The binder covers a surface of strands, a short helix and nearby loops on a cold shock DNA-binding transcriptional regulator from Alphaproteobacteria. Everything said here about structures and binding comes from computed models, with nothing measured.

Target: METIQDNNRQDENSLTGIVKWFNPGKGYGFIAPDQGGNDIFVHISAVQHAGLRKLNEGERVRFALQQREGRVAAIGIERLH

Starting antibody Fv: VH: QVQLQESGPGLVKPSETLSLTCTVSGFSLSYDSPHWVRQAPGKGLEWLGVILASGSTNYNTPFTSRLTISVDTSKNQFSLKLSSVTAADTAVYYCARLDVFGDFHWGQGTLVTVSS VL: EIVLTQSPDFQSVTPKEKVTITCRASQSEEFVTHWYQQKPDQSPKLLIKHDDQLASGIPSRFSGSGSGTDFTLTINSLEAEDAATYYCQQNSFDLSTFGQGTKLEIK

Co-folded model of the target and the binder:
């Protein structure tokens, strides 16, 4: 179990992507990463930690990954314009 | 290995304030949403409320005037205060956390009895 | 405001039989439904998350389905260890509610 100590340091690369969809009622969505690969799960708790109420489809974001037991979720969300 | 542990008095007098703390170990509370749930003897699960990552709270309607949920991320703890308790508040109280994967993680539960 | 009504409240079942538990929401909202198993003196254990996803470590005899206001937990071949109380839960980002529970006992 890992991911929490180094993925969010400022001297590591952050990922960028486009919000594929986000359902504020269900409290989650997915980000399509710019580098390709699988869509990245994002839970509303990470969105609210960033001071945002929700994400919008098509929106560009910067984010980091939290990994746990082979699962990956977006954290450290930052809206890009 | 216990990741969520409730602590506090097991006996509270009527009209007083029930106060519980949940200590989280092994994981940082920074991204998680703390919840409290209770279960009266022989009854089902009852959601009490949440403190969101933004710091905002939302409480189940019957509890809006009596309930306070707070978090201390530096201690990796969160707390419940329920004021003006009656015998109807006797229950097992569970702390829980909603993680960034959308999963609930439950504590072991602690029985609080409201009695003179 | 969402009320979840489970059926049945109680069922006595024979091992190896298929068991179906239903959860009906009072309103059709975009909520996520979870299912839990609870044995006496234990915390609830997540079985099904996000309507139909099997939680890690849960046997494949458990499955979830449903949409709109009607959701179902199925145990496809009951084992003795499945005697427990089962709860449905619906979540949104700032609200949660539980069904009243369904108790299963082994005949």
């Amino acid at each position: 179990m890992e991911t929490i100590q180094d993925n969010n340091r400022q001297d590591e690369n952050s990922l960028t992507g486009i919000v594929k969809w986000f359902n504020p009622g269900k409290g989650y969505g997915f980000i399509a990463p710019d580098q390709g690969g699988n869509d990245i799960f994002v839970h509303i708790s990470a969105v609210q930690h960033a001071g945002l109420r929700k994400l919008n489809e098509g929106e560009r974001v910067r984010f980091a990954l939290q990994q746990r037991e082979g699962r990956v979720a977006a954290i450290g969300i930052e809206r890009l314009h | 290995q216990v990741q969520l542990q409730e602590s506090g008095p097991g006996l509270v007098k009527p009209s007083e304030t029930l106060s519980l703390t949940c200590t989280v170990s092994g994981f940082s509370l920074s991204y998680d949403s703390p919840h409290w749930v209770r279960q009266a003897p022989g009854k089902g699960l009852e959601w009490l409320g949440v403190i969101l990552a933004s710091g905002s709270t939302n409480y189940n309607t019957p509890f809006t005037s009596r309930l306070t949920i707070s978090v201390d991320t530096s201690k990796n703890q969160f707390s419940l205060k329920l004021s003006s308790v009656t015998a109807a508040d006797t229950a097992v109280y569970y702390c829980a956390r909603l993680d960034v994967f959308g999963d609930f993680h439950w504590g072991q539960g602690t029985l609080v009895t409201v009695s003179s | 405001e969402i009320v979840l009504t489970q059926s049945p409240d109680f069922q006595s079942v024979t091992p190896k039989e298929k068991v179906t538990i239903t959860c009906r929401a009072s309103q059709s909202e975009e909520f996520v439904t979870h299912w839990y198993q609870q044995k006496p003196d234990q915390s609830p254990k997540l079985l099904i998350k996000h309507d139909d996803q099997l939680a890690s470590g849960i046997p494949s005899r458990f499955s979830g389905s449903g949409s709109g206001t009607d959701f179902t937990l199925t145990i496809n071949s009951l084992e003795a260890e499945d005697a427990a109380t089962y709860y449905c839960q619906q979540n949104s980002f700032d609200l949660s509610t539980f069904g009243q529970g369904t108790k299963l006992e082994i005949k």

Numbering is sequential along each chain. Binder residues are marked heavy or light, and unmarked residues belong to the target. Initially the heavy chain meets the helix around H49 and the strands around R68 and I75, while the light chain reaches K26 and I44. Each trial modifies the parent sequence, the best design so far.

## Trial 1

With L to I at heavy position 29 and A to P at heavy position 53, predicted binding is improved. Heavy 29 has no lasting contact either way. The proline keeps alanine's packing against Q48 and H49 and adds S45, perhaps because its rigid ring fits the helix. Both edits enter the parent sequence.

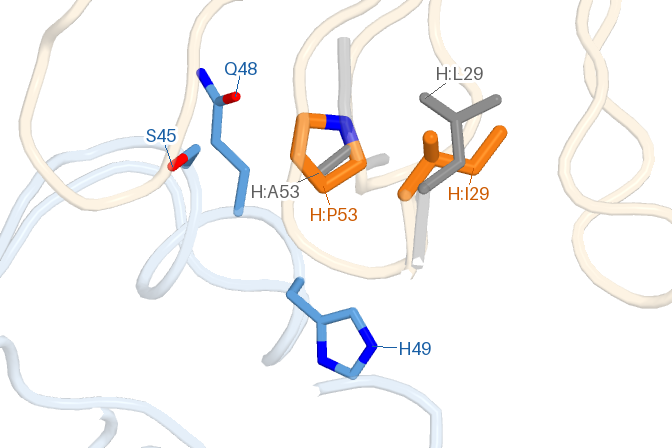
Heavy A53P and L29I near target S45, Q48 and H49, with old side chains gray, new ones orange and target residues blue. Each close-up shows one of several predicted models, with close polar atoms joined by dashes; a bond that most other predictions lack is treated as absent in the text.

## Trial 2

Y to L at heavy position 31 and V to I at heavy position 100 make the design rank lower. Leucine preserves tyrosine's contacts with S45, H49 and I75, while heavy 100 trades I75 for Q66 and A73. Heavy P53 loses Q48, but polar contacts form elsewhere, leaving the cause unclear. Neither edit is kept.

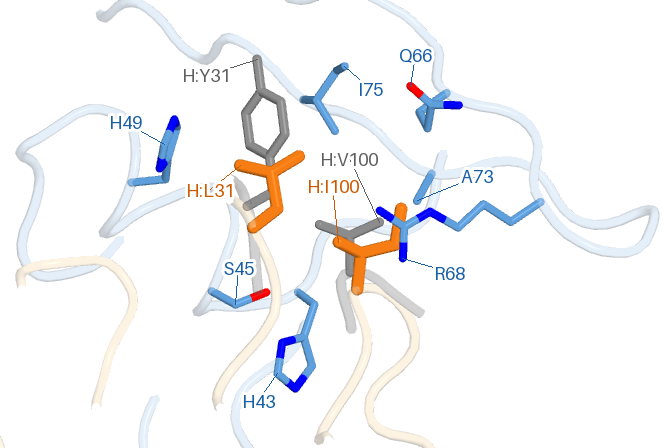
Heavy V100I and Y31L with target S45, H49, Q66, A73 and I75.

## Trial 3

After T to M at light position 33 and F to Y at light position 93, predicted binding is essentially unchanged. Neither residue at light 33 engages the target. The more polar tyrosine retains I44 but loses Q48. The parent sequence stands.

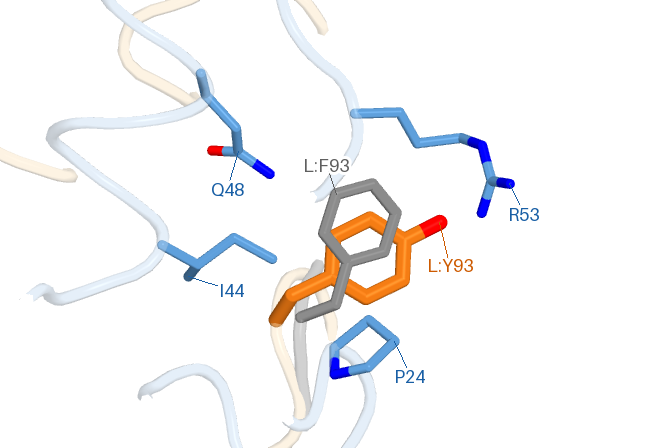
Light F93Y beside target I44 and Q48.

## Trial 4

Pairing D to E at heavy position 32 with F to Y at light position 93 makes predicted affinity fall sharply. The longer acid gains a salt bridge to R68, and tyrosine again loses Q48. Since trial 3 tolerates that tyrosine, suspicion falls on glutamate in this setting, though its contact does not explain the drop. Both are discarded.

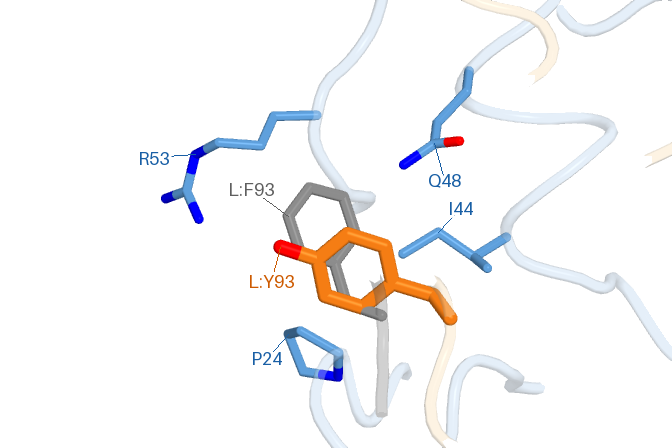
Light F93Y among target P24, I44, Q48 and R53.

## Trial 5

S to D at heavy position 33, L to H at heavy position 52 and D to I at light position 51 are together predicted to boost binding. Heavy 33, which only grazed S45, now packs against H49 and hydrogen-bonds to it, a natural pairing of carboxylate and histidine. Heavy 52 releases Q48, and light 51 gives up its salt bridge to K26.

The binder also shifts, bringing light E30 to R53 and light H50 to K26, so the gain may reflect the whole rearrangement. All three edits carry forward.

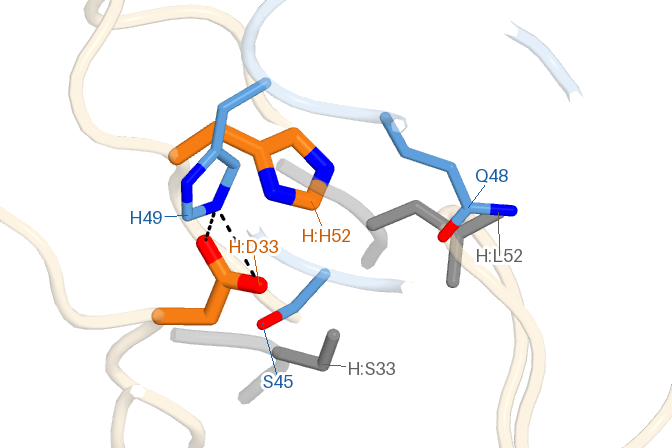
Heavy S33D and L52H near target S45, Q48 and H49.

## Trial 6

With D to H at heavy position 33, L to V at heavy position 98 and F to Y at light position 93, the modelled interaction gets much weaker. Histidine loses the bond to H49, and the shorter valine no longer reaches H43. Tyrosine keeps Q48 and H49, making the heavy edits the likelier cause. None is retained.

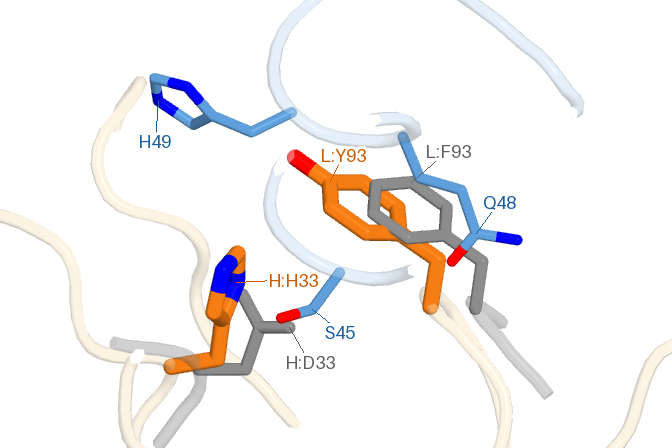
Light F93Y and heavy D33H with target S45, Q48 and H49.

## Trial 7

A variant combining D to W at heavy position 32, L to Q at heavy position 98 and F to L at light position 93 ranks far lower. In the parent sequence, these positions respectively form a salt bridge with R68, touch H43, and cover Q48 and H49. The variant cannot be placed reliably, so its contacts are unknown. It is dropped.

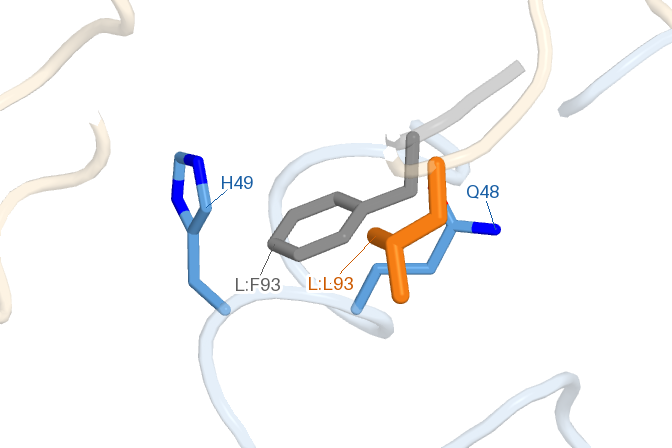
Light F93L, overlaid on the parent sequence's pose, near target Q48 and H49.

## Trial 8

V to S at light position 32, T to I at light position 33 and F to G at light position 93 reduce predicted binding. Serine replaces packing against K26 with a hydrogen bond to its backbone, and light 33 stays out of contact. Glycine, lacking a side chain, merely brushes the helix that phenylalanine covered. Light H50 also loses H43. Lost packing plausibly outweighs the new bonds, and the parent sequence stays.

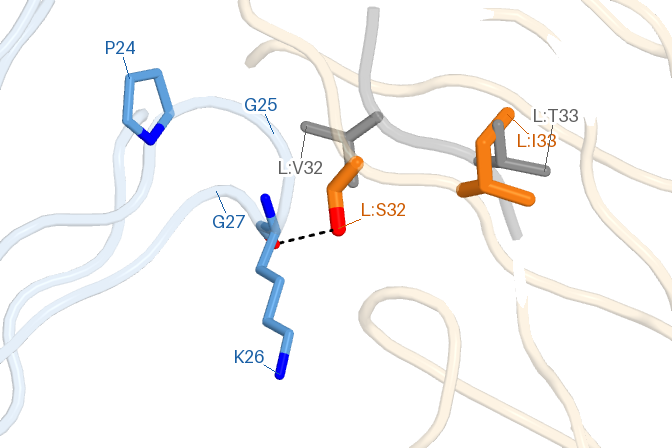
Light V32S and T33I beside target P24 to G27.

## Trial 9

On changing S to N at heavy position 28 and Y to F at heavy position 31, predicted affinity falls. Heavy 28 keeps its backbone hydrogen bond to R68, and phenylalanine holds I75 while adding Q66. These contacts offer no explanation, although heavy L98 does lose H43. Neither edit carries forward.

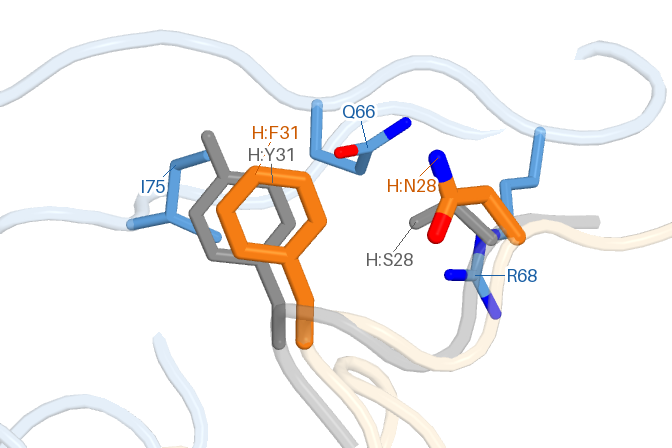
Heavy Y31F and S28N with target Q66, R68 and I75.

## Trial 10

F to P at heavy position 27, D to T at heavy position 33 and D to N at heavy position 99 are predicted to diminish binding greatly. Proline keeps R68 but loses E69, threonine loses H49, and heavy 99 turns a glancing contact with S45 into a backbone hydrogen bond. As in trial 6, removing the aspartate that meets H49 may be costly. The edits are set aside.

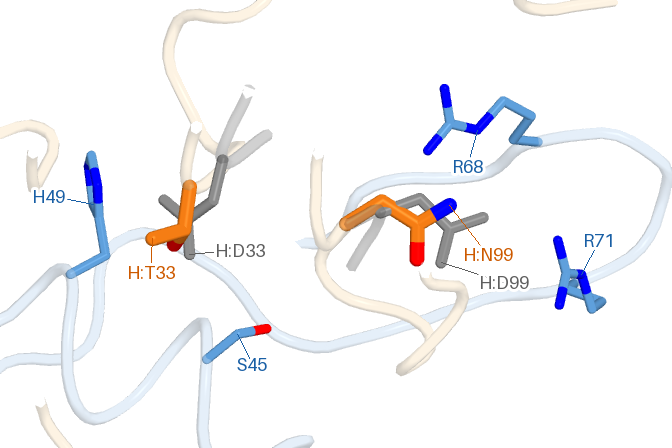
Heavy D99N and D33T near target S45, H49, R68 and R71.

## Trial 11

With E to T at light position 30 and H to Y at light position 50, the design ranks much lower. Tyrosine reproduces histidine's contacts with K26, Y28 and H43. Threonine rests against P24 but has no charge to pair with R53. That lost salt bridge is a plausible cause, though heavy L98 also leaves H43. The parent sequence remains.

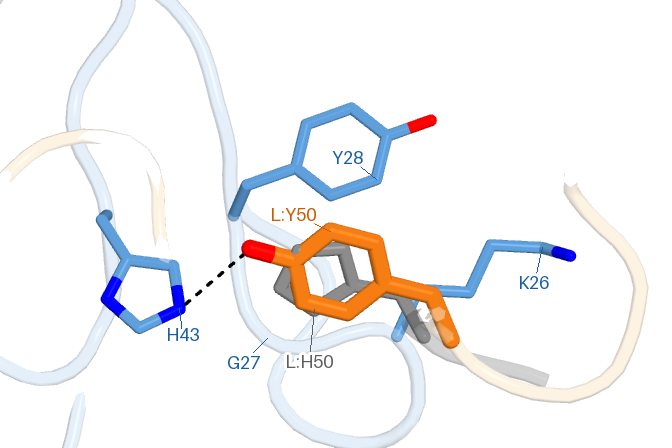
Light H50Y among target K26, Y28 and H43.

## Trial 12

D to Q at light position 52 and F to L at light position 93 leave predicted binding greatly reduced. Neutral glutamine forfeits the salt bridge to K26, which also loses its packing with light H50. The smaller leucine holds Q48 but not H49. Either loss could matter, and neither edit is kept.

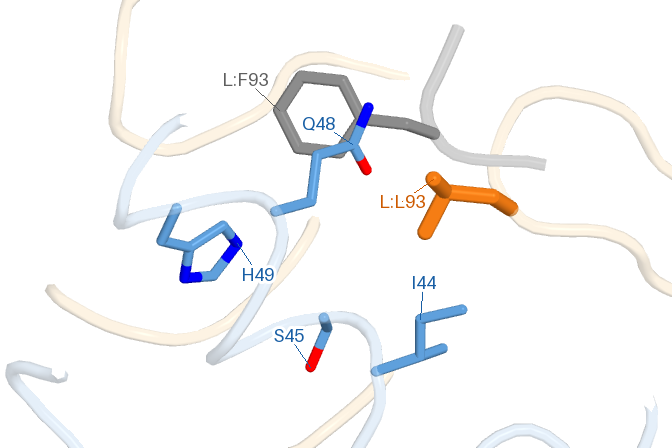
Light F93L beside target I44, S45, Q48 and H49.

## Trial 13

With D to E at heavy position 32 and V to I at heavy position 100, predicted affinity rises. Glutamate maintains the salt bridge to R68, while the larger isoleucine keeps Q66, A73 and I75 and adds R68. Each edit appears in an earlier, lower-ranking variant, so their value may depend on being paired or on the shifted pose from trial 5. Both join the parent sequence.

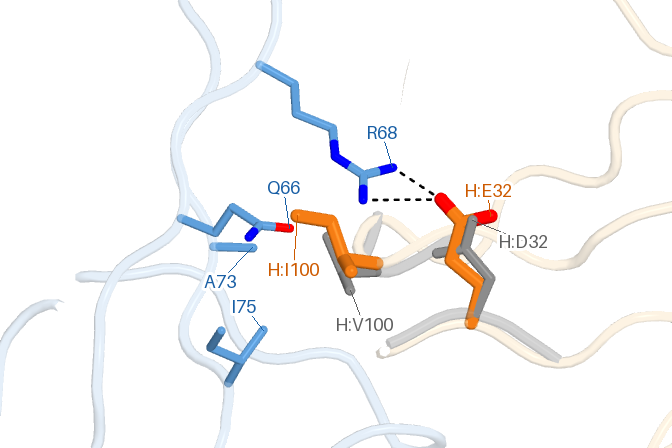
Heavy V100I and D32E with target Q66, R68, A73 and I75.

## Trial 14

After F to E at heavy position 27, P to H at heavy position 53 and E to D at light position 30, the modelled interaction gets weaker. Heavy E27 gains a salt bridge to R68 but sits near E69, where repulsion may replace the ring's packing. Histidine adds a hydrogen bond to H49 as heavy D33 loses its packing there, and light D30 still pairs with R53. All three are discarded.

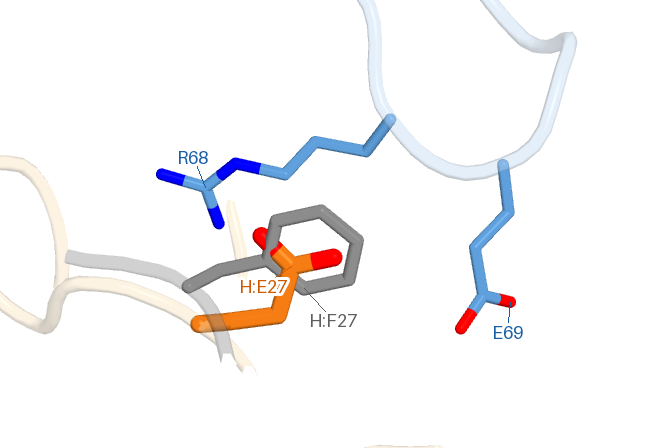
Heavy F27E beside target R68 and E69.

## Trial 15

F to Y at heavy position 101 and D to N at light position 52 are predicted to diminish binding markedly. Tyrosine keeps all of phenylalanine's packing and adds hydrogen bonds to the backbone of R68 and R71. Asparagine loses the salt bridge to K26, echoing trial 12 and suggesting that this charge matters. The parent sequence is retained.

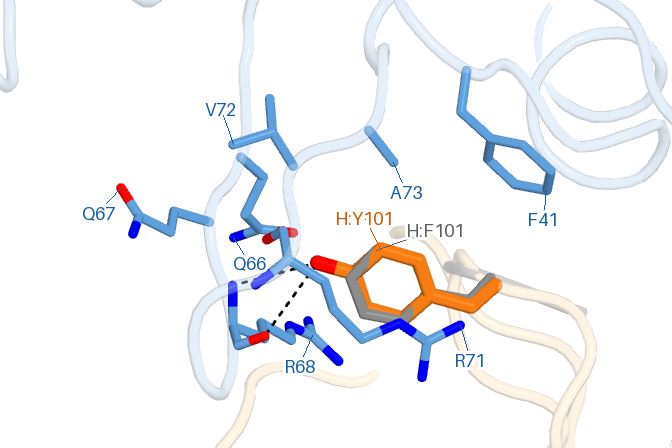
Heavy F101Y among target F41, R68, R71, V72 and A73.

## Trial 16

With G to T at heavy position 102 and E to Q at light position 30, the design ranks far lower. In the parent sequence, the glycine skims H43 and the glutamate meets P24 and R53. No dependable pose emerges for the variant, so crowding and lost charge are only possible explanations. Neither edit is adopted.

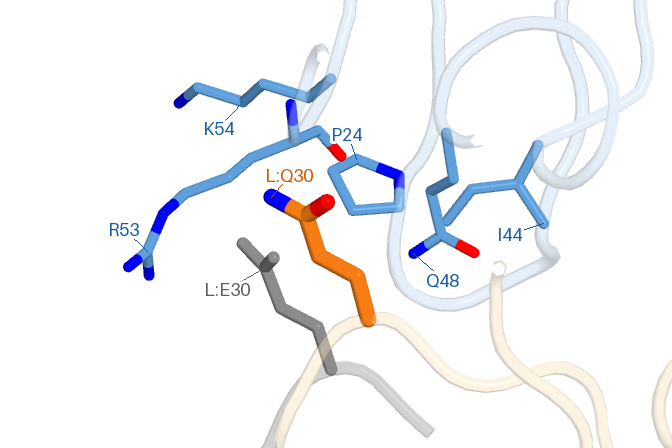
Light E30Q near target P24, R53 and K54.

## The design and its target

The best design comes from trial 13 and ranks far higher than the start, carrying the edits of trials 1, 5 and 13.

Final sequence: VH: QVQLQESGPGLVKPSETLSLTCTVSGFSISYEDPHWVRQAPGKGLEWLGVIHPSGSTNYNTPFTSRLTISVDTSKNQFSLKLSSVTAADTAVYYCARLDIFGDFHWGQGTLVTVSS VL: EIVLTQSPDFQSVTPKEKVTITCRASQSEEFVTHWYQQKPDQSPKLLIKHIDQLASGIPSRFSGSGSGTDFTLTINSLEAEDAATYYCQQNSFDLSTFGQGTKLEIK

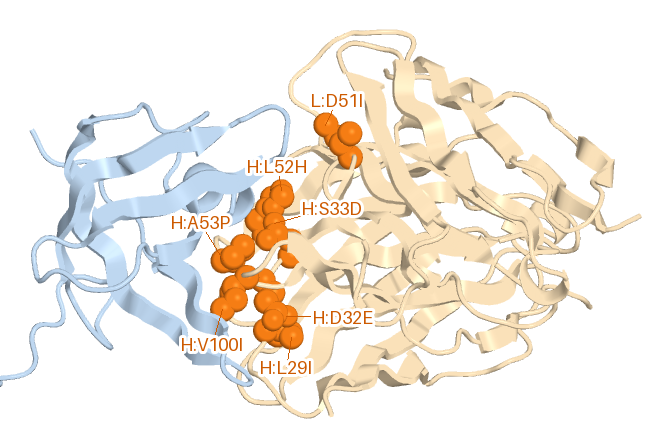
The final complex, with the target pale blue, the binder pale orange and side chains that differ from the start as orange spheres.

The predictions favor acids facing the target's basic residues: heavy E32 at R68, heavy D103 at R71, light E30 at R53 and light D52 at K26. Over the strands, they favor aromatic or hydrophobic bulk at heavy positions 27, 31, 100 and 101. At the helix, heavy D33 supplies a hydrogen bond to H49 and heavy P53 packs against it, while the ring of light F93 covers Q48. Light H50 spans K26, Y28 and H43.

Because edits always come in groups, single-position lessons remain inferences. The models argue against neutralizing light 30 or 52, replacing heavy D33, shrinking light F93 or placing an acid beside E69. Extra hydrogen bonds do not reliably make up for lost salt bridges or packing.